The starting design is a helical minibinder of 66 residues, modeled against the human transcriptional regulator Kaiso.

Target sequence: GSMESRKLISATDIQYSGSLLNSLNEQRGHGLFCDVTVIVEDRKFRAHKNILSASSTYFHQLFSVAGQVVELSFIRAEIFAEILNYIYSSKIVRVRSDLLDELIKSGQLLGVKFIAELGVPLSQ

Starting binder sequence: ETLKEFAERLFRESPDFRRLSRRDQLNFLAQVDPDNPEEFREVLSDEDFELLKRLAERAAEAEAAQ

Backbone model:
Amino acid sequence: GSMESRKLISATDIQYSGSLLNSLNEQRGHGLFCDVTVIVEDRKFRAHKNILSASSTYFHQLFSVAGQVVELSFIRAEIFAEILNYIYSSKIVRVRSDLLDELIKSGQLLGVKFIAELGVPLSQ
Amino acid sequence: ETLKEFAERLFRESPDFRRLSRRDQLNFLAQVDPDNPEEFREVLSDEDFELLKRLAERAAEAEAAQ
Repeated sequence: GSMESRKLISATDIQYSGSLLNSLNEQRGHGLFCDVTVIVEDRKFRAHKNILSASSTYFHQLFSVAGQVVELSFIRAEIFAEILNYIYSSKIVRVRSDLLDELIKSGQLLGVKFIAELGVPLSQ
Repeated sequence: ETLKEFAERLFRESPDFRRLSRRDQLNFLAQVDPDNPEEFREVLSDEDFELLKRLAERAAEAEAAQ
């Protein structure tokens, strides 16, 4: 056929990634398909290894063999809860400004790029 | 890749891993495979290896309690 008879169609669903992530966060809220428990300061956080591994270099490296329970000792539970909410929503929502330095440091240690870079000056 | 080679690669090539305190590095390694801490003997000092063994026991106990 001629080049004119072979048309290529491109389309992008701008809402797809947000909709998928929201659905995964609903699953997390109900414990559905969660395959890991992360213990921080005696709080237990159920989550999905594949989601954590895709968003955090710390978890990506850890879950090559790790079992179903892991414990973190370098982060406070309040800060981990915010990082986990970000991972499952792509958003930081109404976090107190006096927690920002701690959030950034914890994001650096967990290798969560967006959070680690929150303090990087835009003029740089 | 063996666990020994994995640990050597982390120490050599991972800035994020190197930022962790020594205790947090050992806790990480202990949780990768809590049943096989001997795999790390050759990459750690005697003192660090003994701490890693205790952390691996803790991780194995947490797993069994689930």

The binder's third helix lies at the center of the interface. Its F28 rests against target Y58, Q61 and L62, while its polar residues D24, N27 and Q31 form hydrogen bonds along the target strand and loop running from E71 to S73. Just before this helix, binder L20 sits among target Y58, F74 and L109. The binder's first two helices meet the target helix bearing T57 and Q61, and its C-terminal end reaches target G67 to E71. All effects on binding described here are estimated from computed structures, and none has been tested by experiment.

The first variant is D16V/Q31N/A62L. In the starting design, D16 hydrogen-bonds to target T57, Q31 lies against target V70 and bonds to the E71 backbone, and A62 only grazes target V69. Predicted affinity increases greatly, and the variant becomes the parent sequence, the design on which further substitutions are made. V16 now rests on target T57 and Y58, and L62 reaches target I39 and E71, while N31 keeps the V70 contact without the backbone bond. Elsewhere, binder S14 and R23 gain hydrogen bonds to target Q61 and S73, respectively, and binder F6 draws back from Q61. Added nonpolar contact is a likely source of the gain, although no single substitution can be credited.

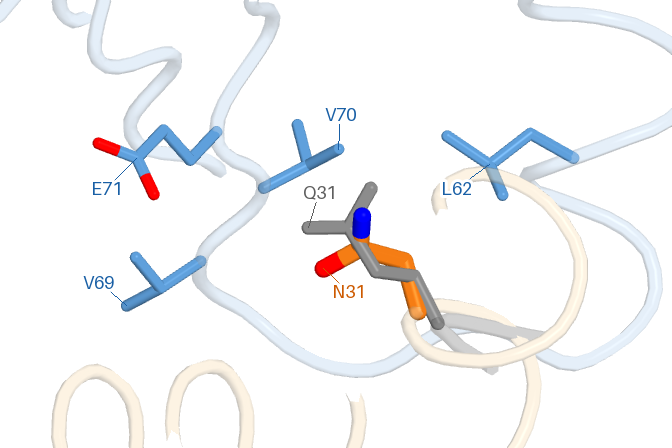
Binder Q31N, with the old side chain in gray, the new one in orange, and target L62, V69, V70 and E71 in blue. The close-ups each come from a single predicted structure, whose polar contacts are dashed; the text follows the consensus of the predictions, so the two can differ.

L20I/F28L/E63D alters the leucine among target Y58, F74 and L109, the phenylalanine against target Y58, Q61 and L62, and a glutamate bonded to the backbone of target Q68 and V69. The variant ranks far worse than the parent sequence and cannot be placed reliably on the target. Each substitution preserves chemical class, which suggests that shape or reach matters at one or more of these sites.

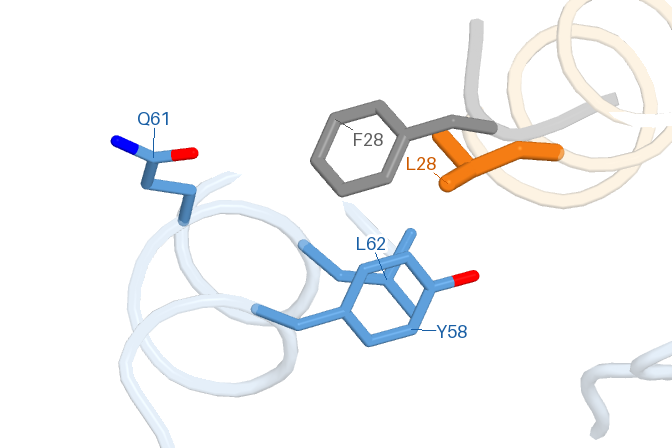
Binder F28L beside target Y58, Q61 and L62.

In F6Y/L10N/V32T, the residues replaced are F6, which brushes target Q61 and S64, its first-helix neighbor L10, which leans on Q61, and V32, which meets target V65 from the third helix. The combination is predicted to weaken binding severely, and its position on the target is uncertain. All three substitutions add polarity, which may disturb packing at the interface or within the binder.

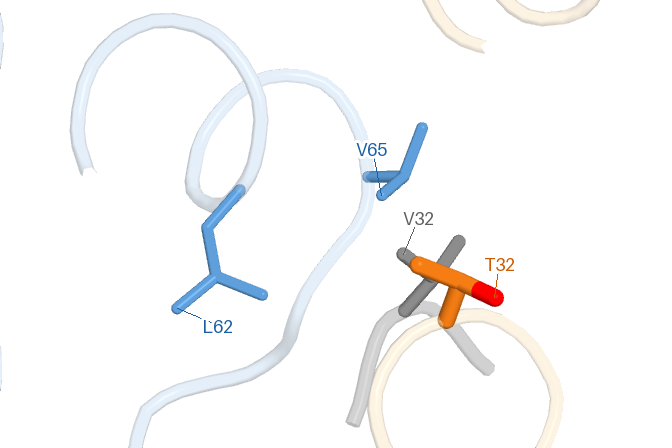
Binder V32T with target L62 and V65.

R23I/D24H/Q66N changes R23 and D24, both hydrogen-bonded to target S73, with D24 also touching F74, as well as the terminal Q66, which lies on target V69. This variant comes out far behind in the prediction. No dependable bound arrangement emerges, so the loss of polar partners for S73 is only a plausible explanation.

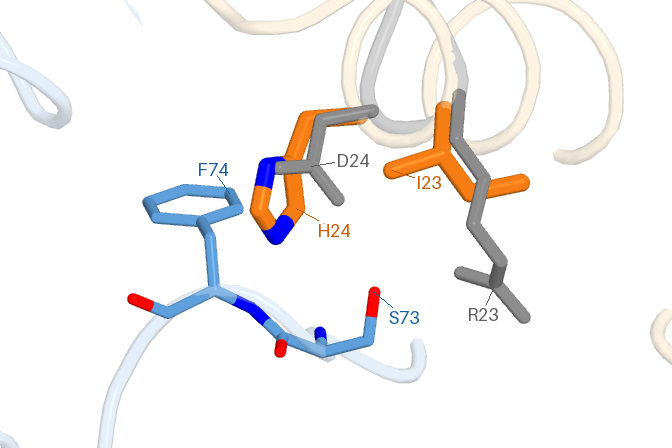
Binder D24H and R23I near target S73 and F74, with the variant superimposed on the parent's pose.

L20I is next made alone, in the loop that contacts target Y58, F74 and L109. Predicted affinity decreases sharply, and the model finds no convincing placement. Isoleucine has the same composition as leucine but branches closer to the backbone, so it may fit this loop or its nonpolar surroundings poorly. This substitution could by itself account for the L20I/F28L/E63D result, leaving the effects of the other two unknown.

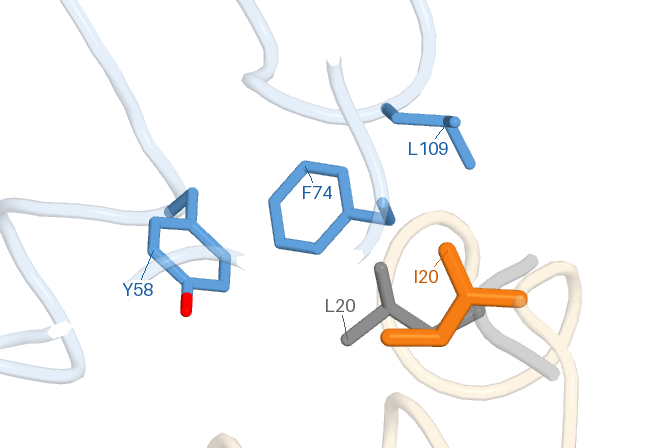
Binder L20I among target Y58, F74 and L109.

V32Q/R58K/L62F replaces the valine against target V65 and two residues of the fifth helix: R58, which forms a salt bridge with target E71, and L62, which covers target I39 and E71. The set is predicted to be strongly deleterious, and its contacts cannot be assigned with confidence. A longer, polar side chain may suit V65 poorly, but the altered geometry around E71 could equally be responsible.

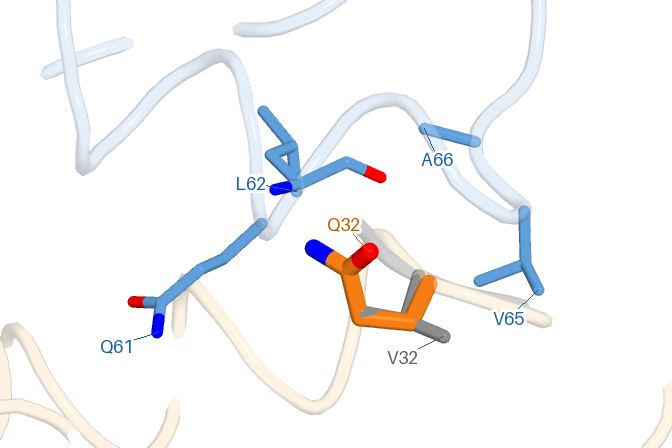
Binder V32Q, overlaid on the parent's pose, with target Q61, L62, V65 and A66.

V16M/F28M/V32S involves V16 on target T57 and Y58, F28 on target Y58, Q61 and L62, and V32 on target V65. It ranks far worse. The new side chains touch the same target residues as the old ones, and binder L62 even adds a contact with target V69, so the contacts do not explain the result. Flexible methionines and a polar serine may simply pack less favorably.

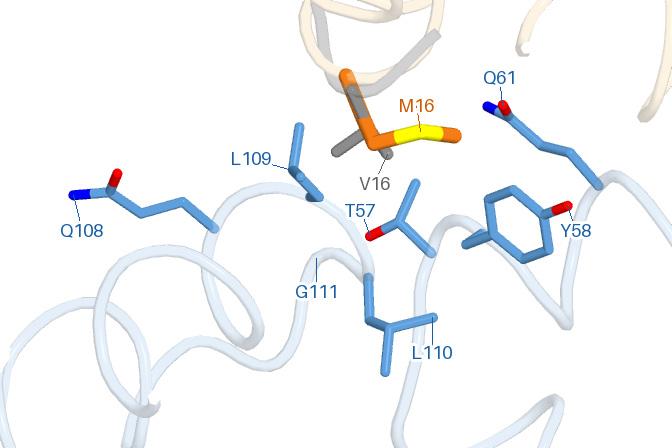
Binder V16M with target residues including T57, Y58, Q61 and L109.

V16L/L20G/N31Q enlarges the valine on target T57 and Y58, removes the side chain among target Y58, F74 and L109, and restores glutamine beside target V70. Predicted affinity decreases greatly. Q31 regains its bond to the target E71 backbone, but L16 keeps only Y58 and G20 scarcely reaches L109. Binder S14 and R23 also lose their hydrogen bonds, while new contacts form with target L62 and Q68. Given the sensitivity of position 20, the missing leucine is a likely contributor.

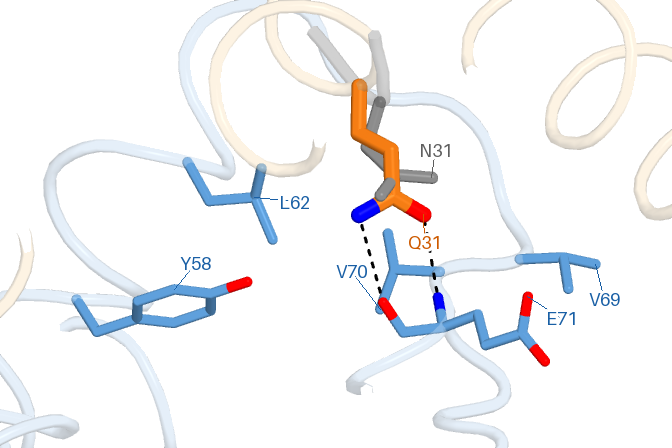
Binder N31Q with target Y58, L62, V69, V70 and E71.

In V16D/V32A/L62R, the outgoing side chains contact target T57 and Y58, target V65, and target I39 and E71, respectively. The variant comes out behind in the prediction. D16 again hydrogen-bonds to T57, A32 makes only glancing contacts, and R62 keeps its neighbors while adding a salt bridge to E71. Binder N31 also bonds to the E71 backbone. These polar interactions may not repay the lost nonpolar packing, since charged groups must shed water to enter an interface.

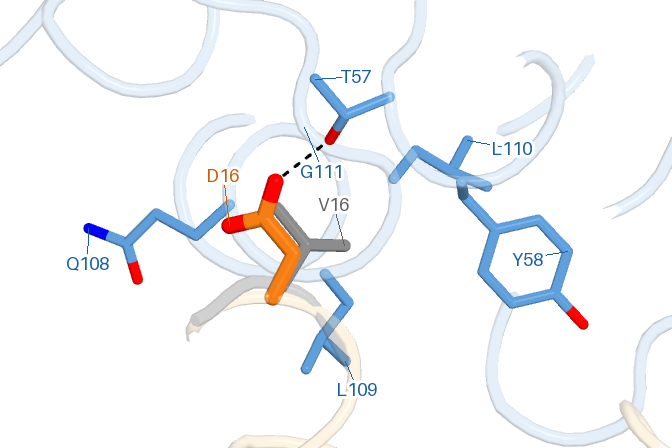
Binder V16D near target T57, Y58 and Q108 through G111.

S14D changes a loop serine that hydrogen-bonds to target Q61. The substitution is predicted to weaken binding greatly. D14 still bonds to Q61, but binder R23 loses its bond to target S73. That small difference does not clearly explain so large an effect, and there may also be a cost to placing a charge where a neutral hydroxyl sat.

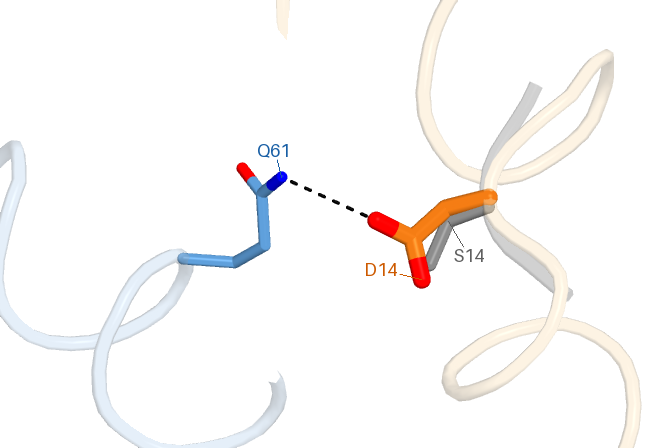
Binder S14D beside target Q61.

F28E/V32L/E63P replaces the ring against target Y58, Q61 and L62, the valine on target V65, and the glutamate bonded to the backbone of target Q68 and V69. It ranks far worse, with no well-defined binding mode. Possible causes include a charge on a largely nonpolar patch, extra bulk beside V65, and a proline that interrupts hydrogen bonding in the fifth helix.

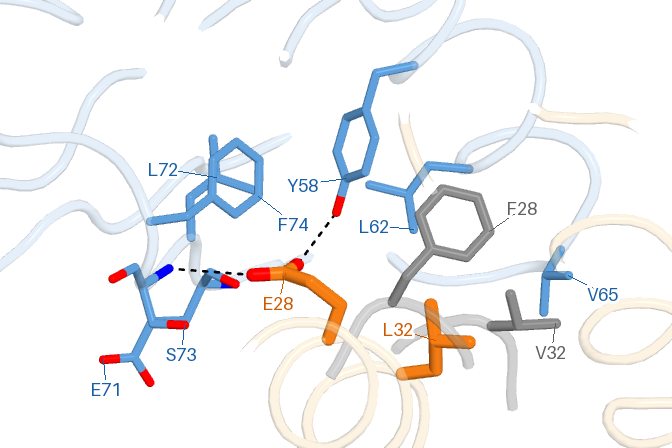
Binder F28E and V32L with target Y58, L62, V65 and E71 through F74.

L20I/F28V/V32Y changes L20 and F28, which share target Y58, together with V32 at target V65. A large decrease in predicted affinity follows, and the bound geometry is unresolved. Because L20I alone has such an effect, the variant says little about the other two substitutions, except that they do not rescue it.

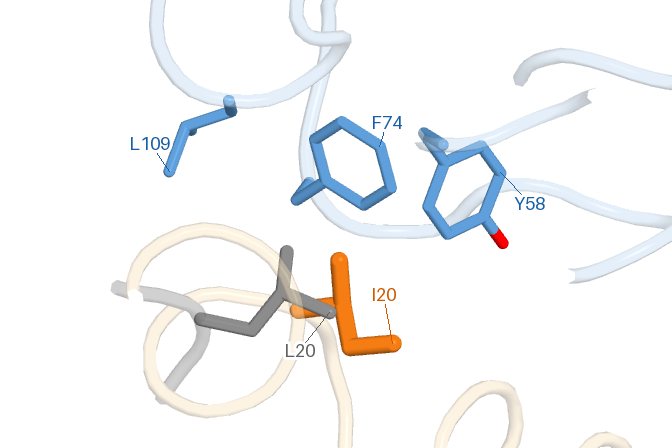
The L20I substitution of this variant, with target Y58, F74 and L109.

D24K reverses the charge of the third-helix residue that bonds to target S73 and touches F74. It is predicted to be highly deleterious, and the binder no longer has a trustworthy placement. Aspartate is a short hydrogen-bond acceptor and lysine a long donor, so lysine probably cannot reproduce the fit against this target loop. The earlier variant containing D24H is consistent with a preference for aspartate.

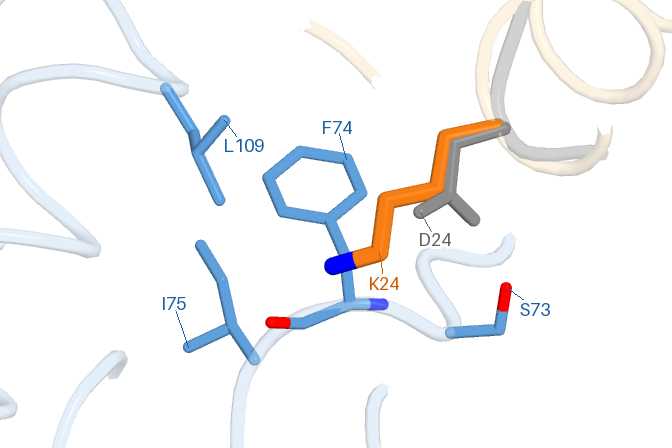
Binder D24K, laid onto the parent's pose, near target S73, F74, I75 and L109.

V32A, on its own, trims the side chain that rests on target V65. Predicted affinity increases, and this variant becomes the parent sequence. A32 only skims target L62, V65 and A66, but binder F6 now meets V65 and binder N31 bonds to the target E71 backbone, while binder E63 loses its bond to Q68. The smaller residue may let its neighbors settle more favorably. By inference, the deficit of V16D/V32A/L62R comes from one or both of its other substitutions.

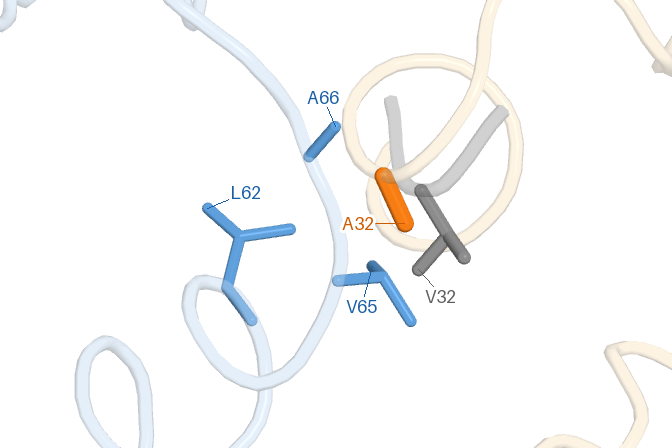
Binder V32A with target L62, V65 and A66.

E8R/E13D/N27F combines changes to two first-helix glutamates, neither in steady contact with the target, with replacement of N27, which bonds to the target E71 backbone. The variant comes out far behind the new parent sequence in the prediction, and its docking is uncertain. Loss of the backbone bond is a reasonable suspect, although effects within the first helix cannot be excluded.

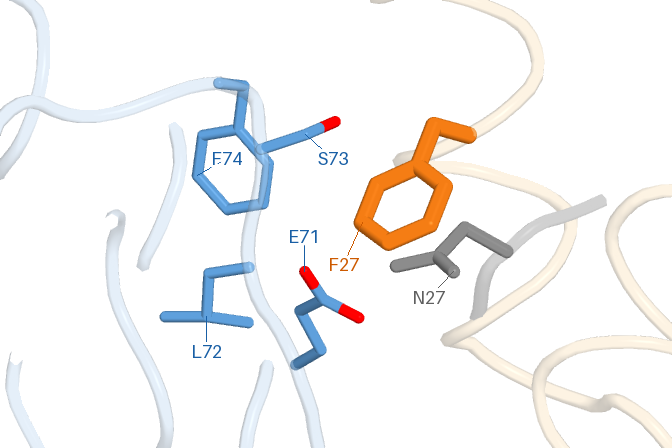
Binder N27F near target E71, L72, S73 and F74.

N27F alone isolates the change to the asparagine that bonds to the target E71 backbone. It ranks far worse. F27 lies against target S73, but its ring cannot replace the amide's hydrogen bond. The target strand appears to need a polar partner here, and this substitution could suffice to explain the preceding result.

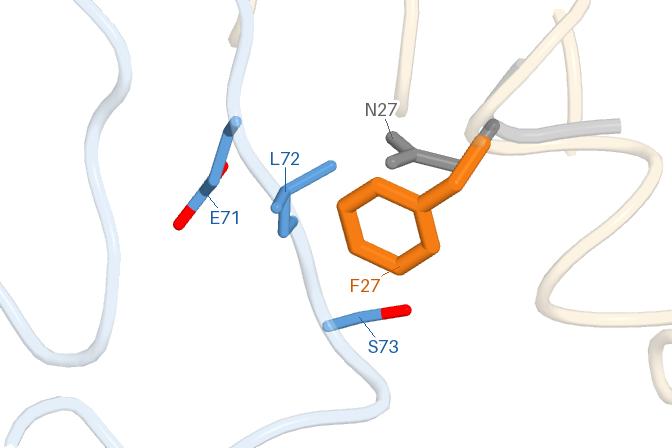
Binder N27F with target E71, L72 and S73.

F6Q/R19Y/N31D spans three helices. In the parent sequence, F6 touches target V65, R19 lies along target Q108 and L109 and bonds to the Q108 backbone, and N31 contacts target V70 and bonds to the E71 backbone. The combination is predicted to weaken binding severely and yields no reliable model of the complex. Aspartate lacks the amide donor of asparagine, which may matter beside the strand, but the three effects cannot be separated.

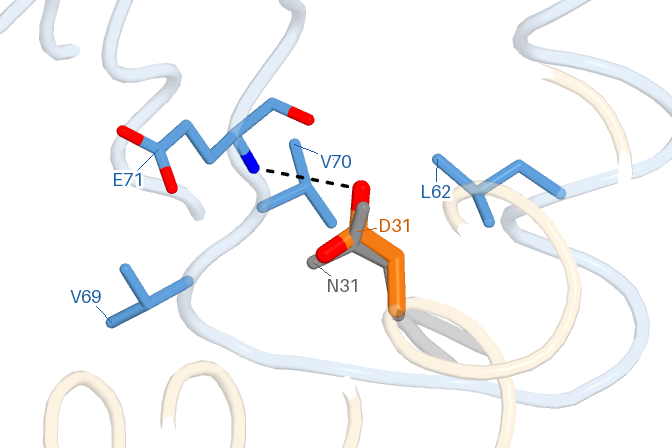
Binder N31D with target L62, V69, V70 and E71.

D33N neutralizes a residue in the loop after the third helix that has no persistent target contact in the parent sequence. Predicted affinity decreases, so the parent sequence is kept. N33 makes no persistent contact either, and the interface offers no direct explanation.

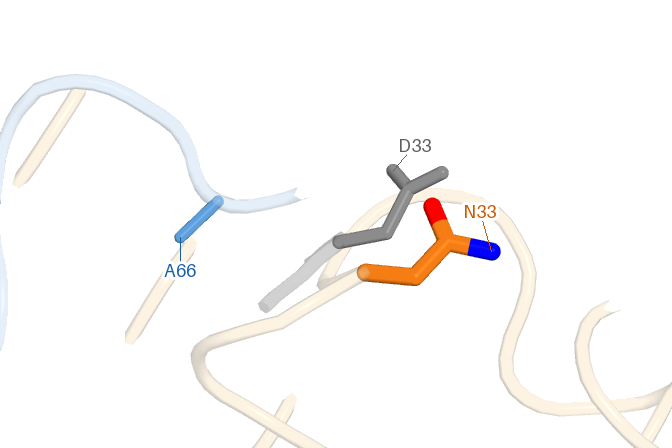
Binder D33N near target A66.

L3M/D33N/E61A joins that loop substitution to changes at L3, which touches target V65 from the first helix, and E61, a fifth-helix residue without a steady target partner. The combination is predicted to be beneficial and is carried forward. M3 remains against V65, while N33 and A61 form no lasting contacts, so the source of the gain is not evident. Since D33N alone ranks worse, L3M, E61A or both presumably offset it or alter its effect.

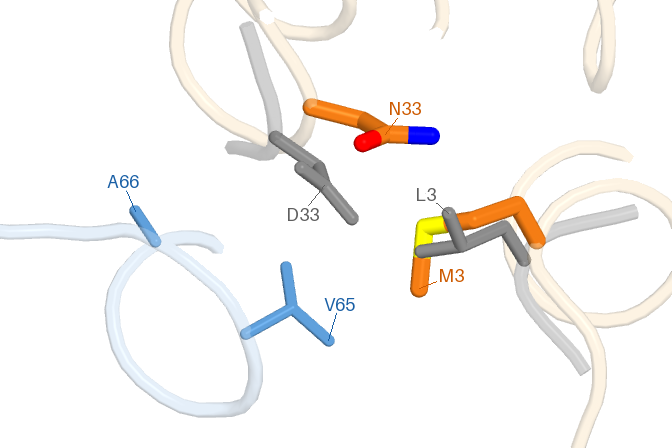
Binder L3M and D33N with target V65 and A66.

The best design overall carries L3M/D16V/Q31N/V32A/D33N/E61A/A62L. It ranks far better than the starting design, and its interface is modeled with confidence.

Final binder sequence: ETMKEFAERLFRESPVFRRLSRRDQLNFLANANPDNPEEFREVLSDEDFELLKRLAERAAALEAAQ

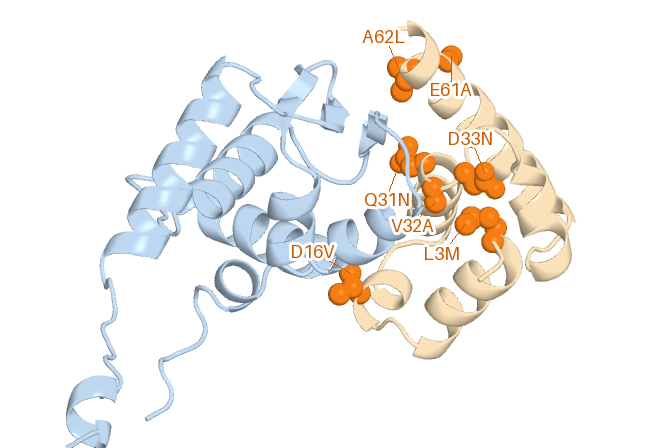
The final complex, with the target in pale blue, the binder in pale orange, and side chains that differ from the start as orange spheres.

The predictions favor a binder that covers the nonpolar surface around Kaiso Y58, L62, F74 and L109 with closely fitted side chains. Leucine at binder position 20 is the clearest preference, since even isoleucine is strongly disfavored. Binder F28 and V16 extend this packing, and binder L62 covers target I39 and E71, although the evidence for these three comes only from combined substitutions. At position 32, a small alanine is preferred to valine, with binder M3 and F6 covering target V65.

Along the target strand and loop from V70 to F74, the predictions favor short polar side chains: aspartate at binder position 24 for S73, and asparagine at 27 and, less certainly, 31 for the E71 backbone. Binder R23 and R58 add a hydrogen bond and a salt bridge in the same region, while serine at 14 suits target Q61. The changes to avoid are reshaping or removing the leucine at 20, placing aspartate at 14, reversing the charge at 24, and exchanging the amide at 27 for a nonpolar ring.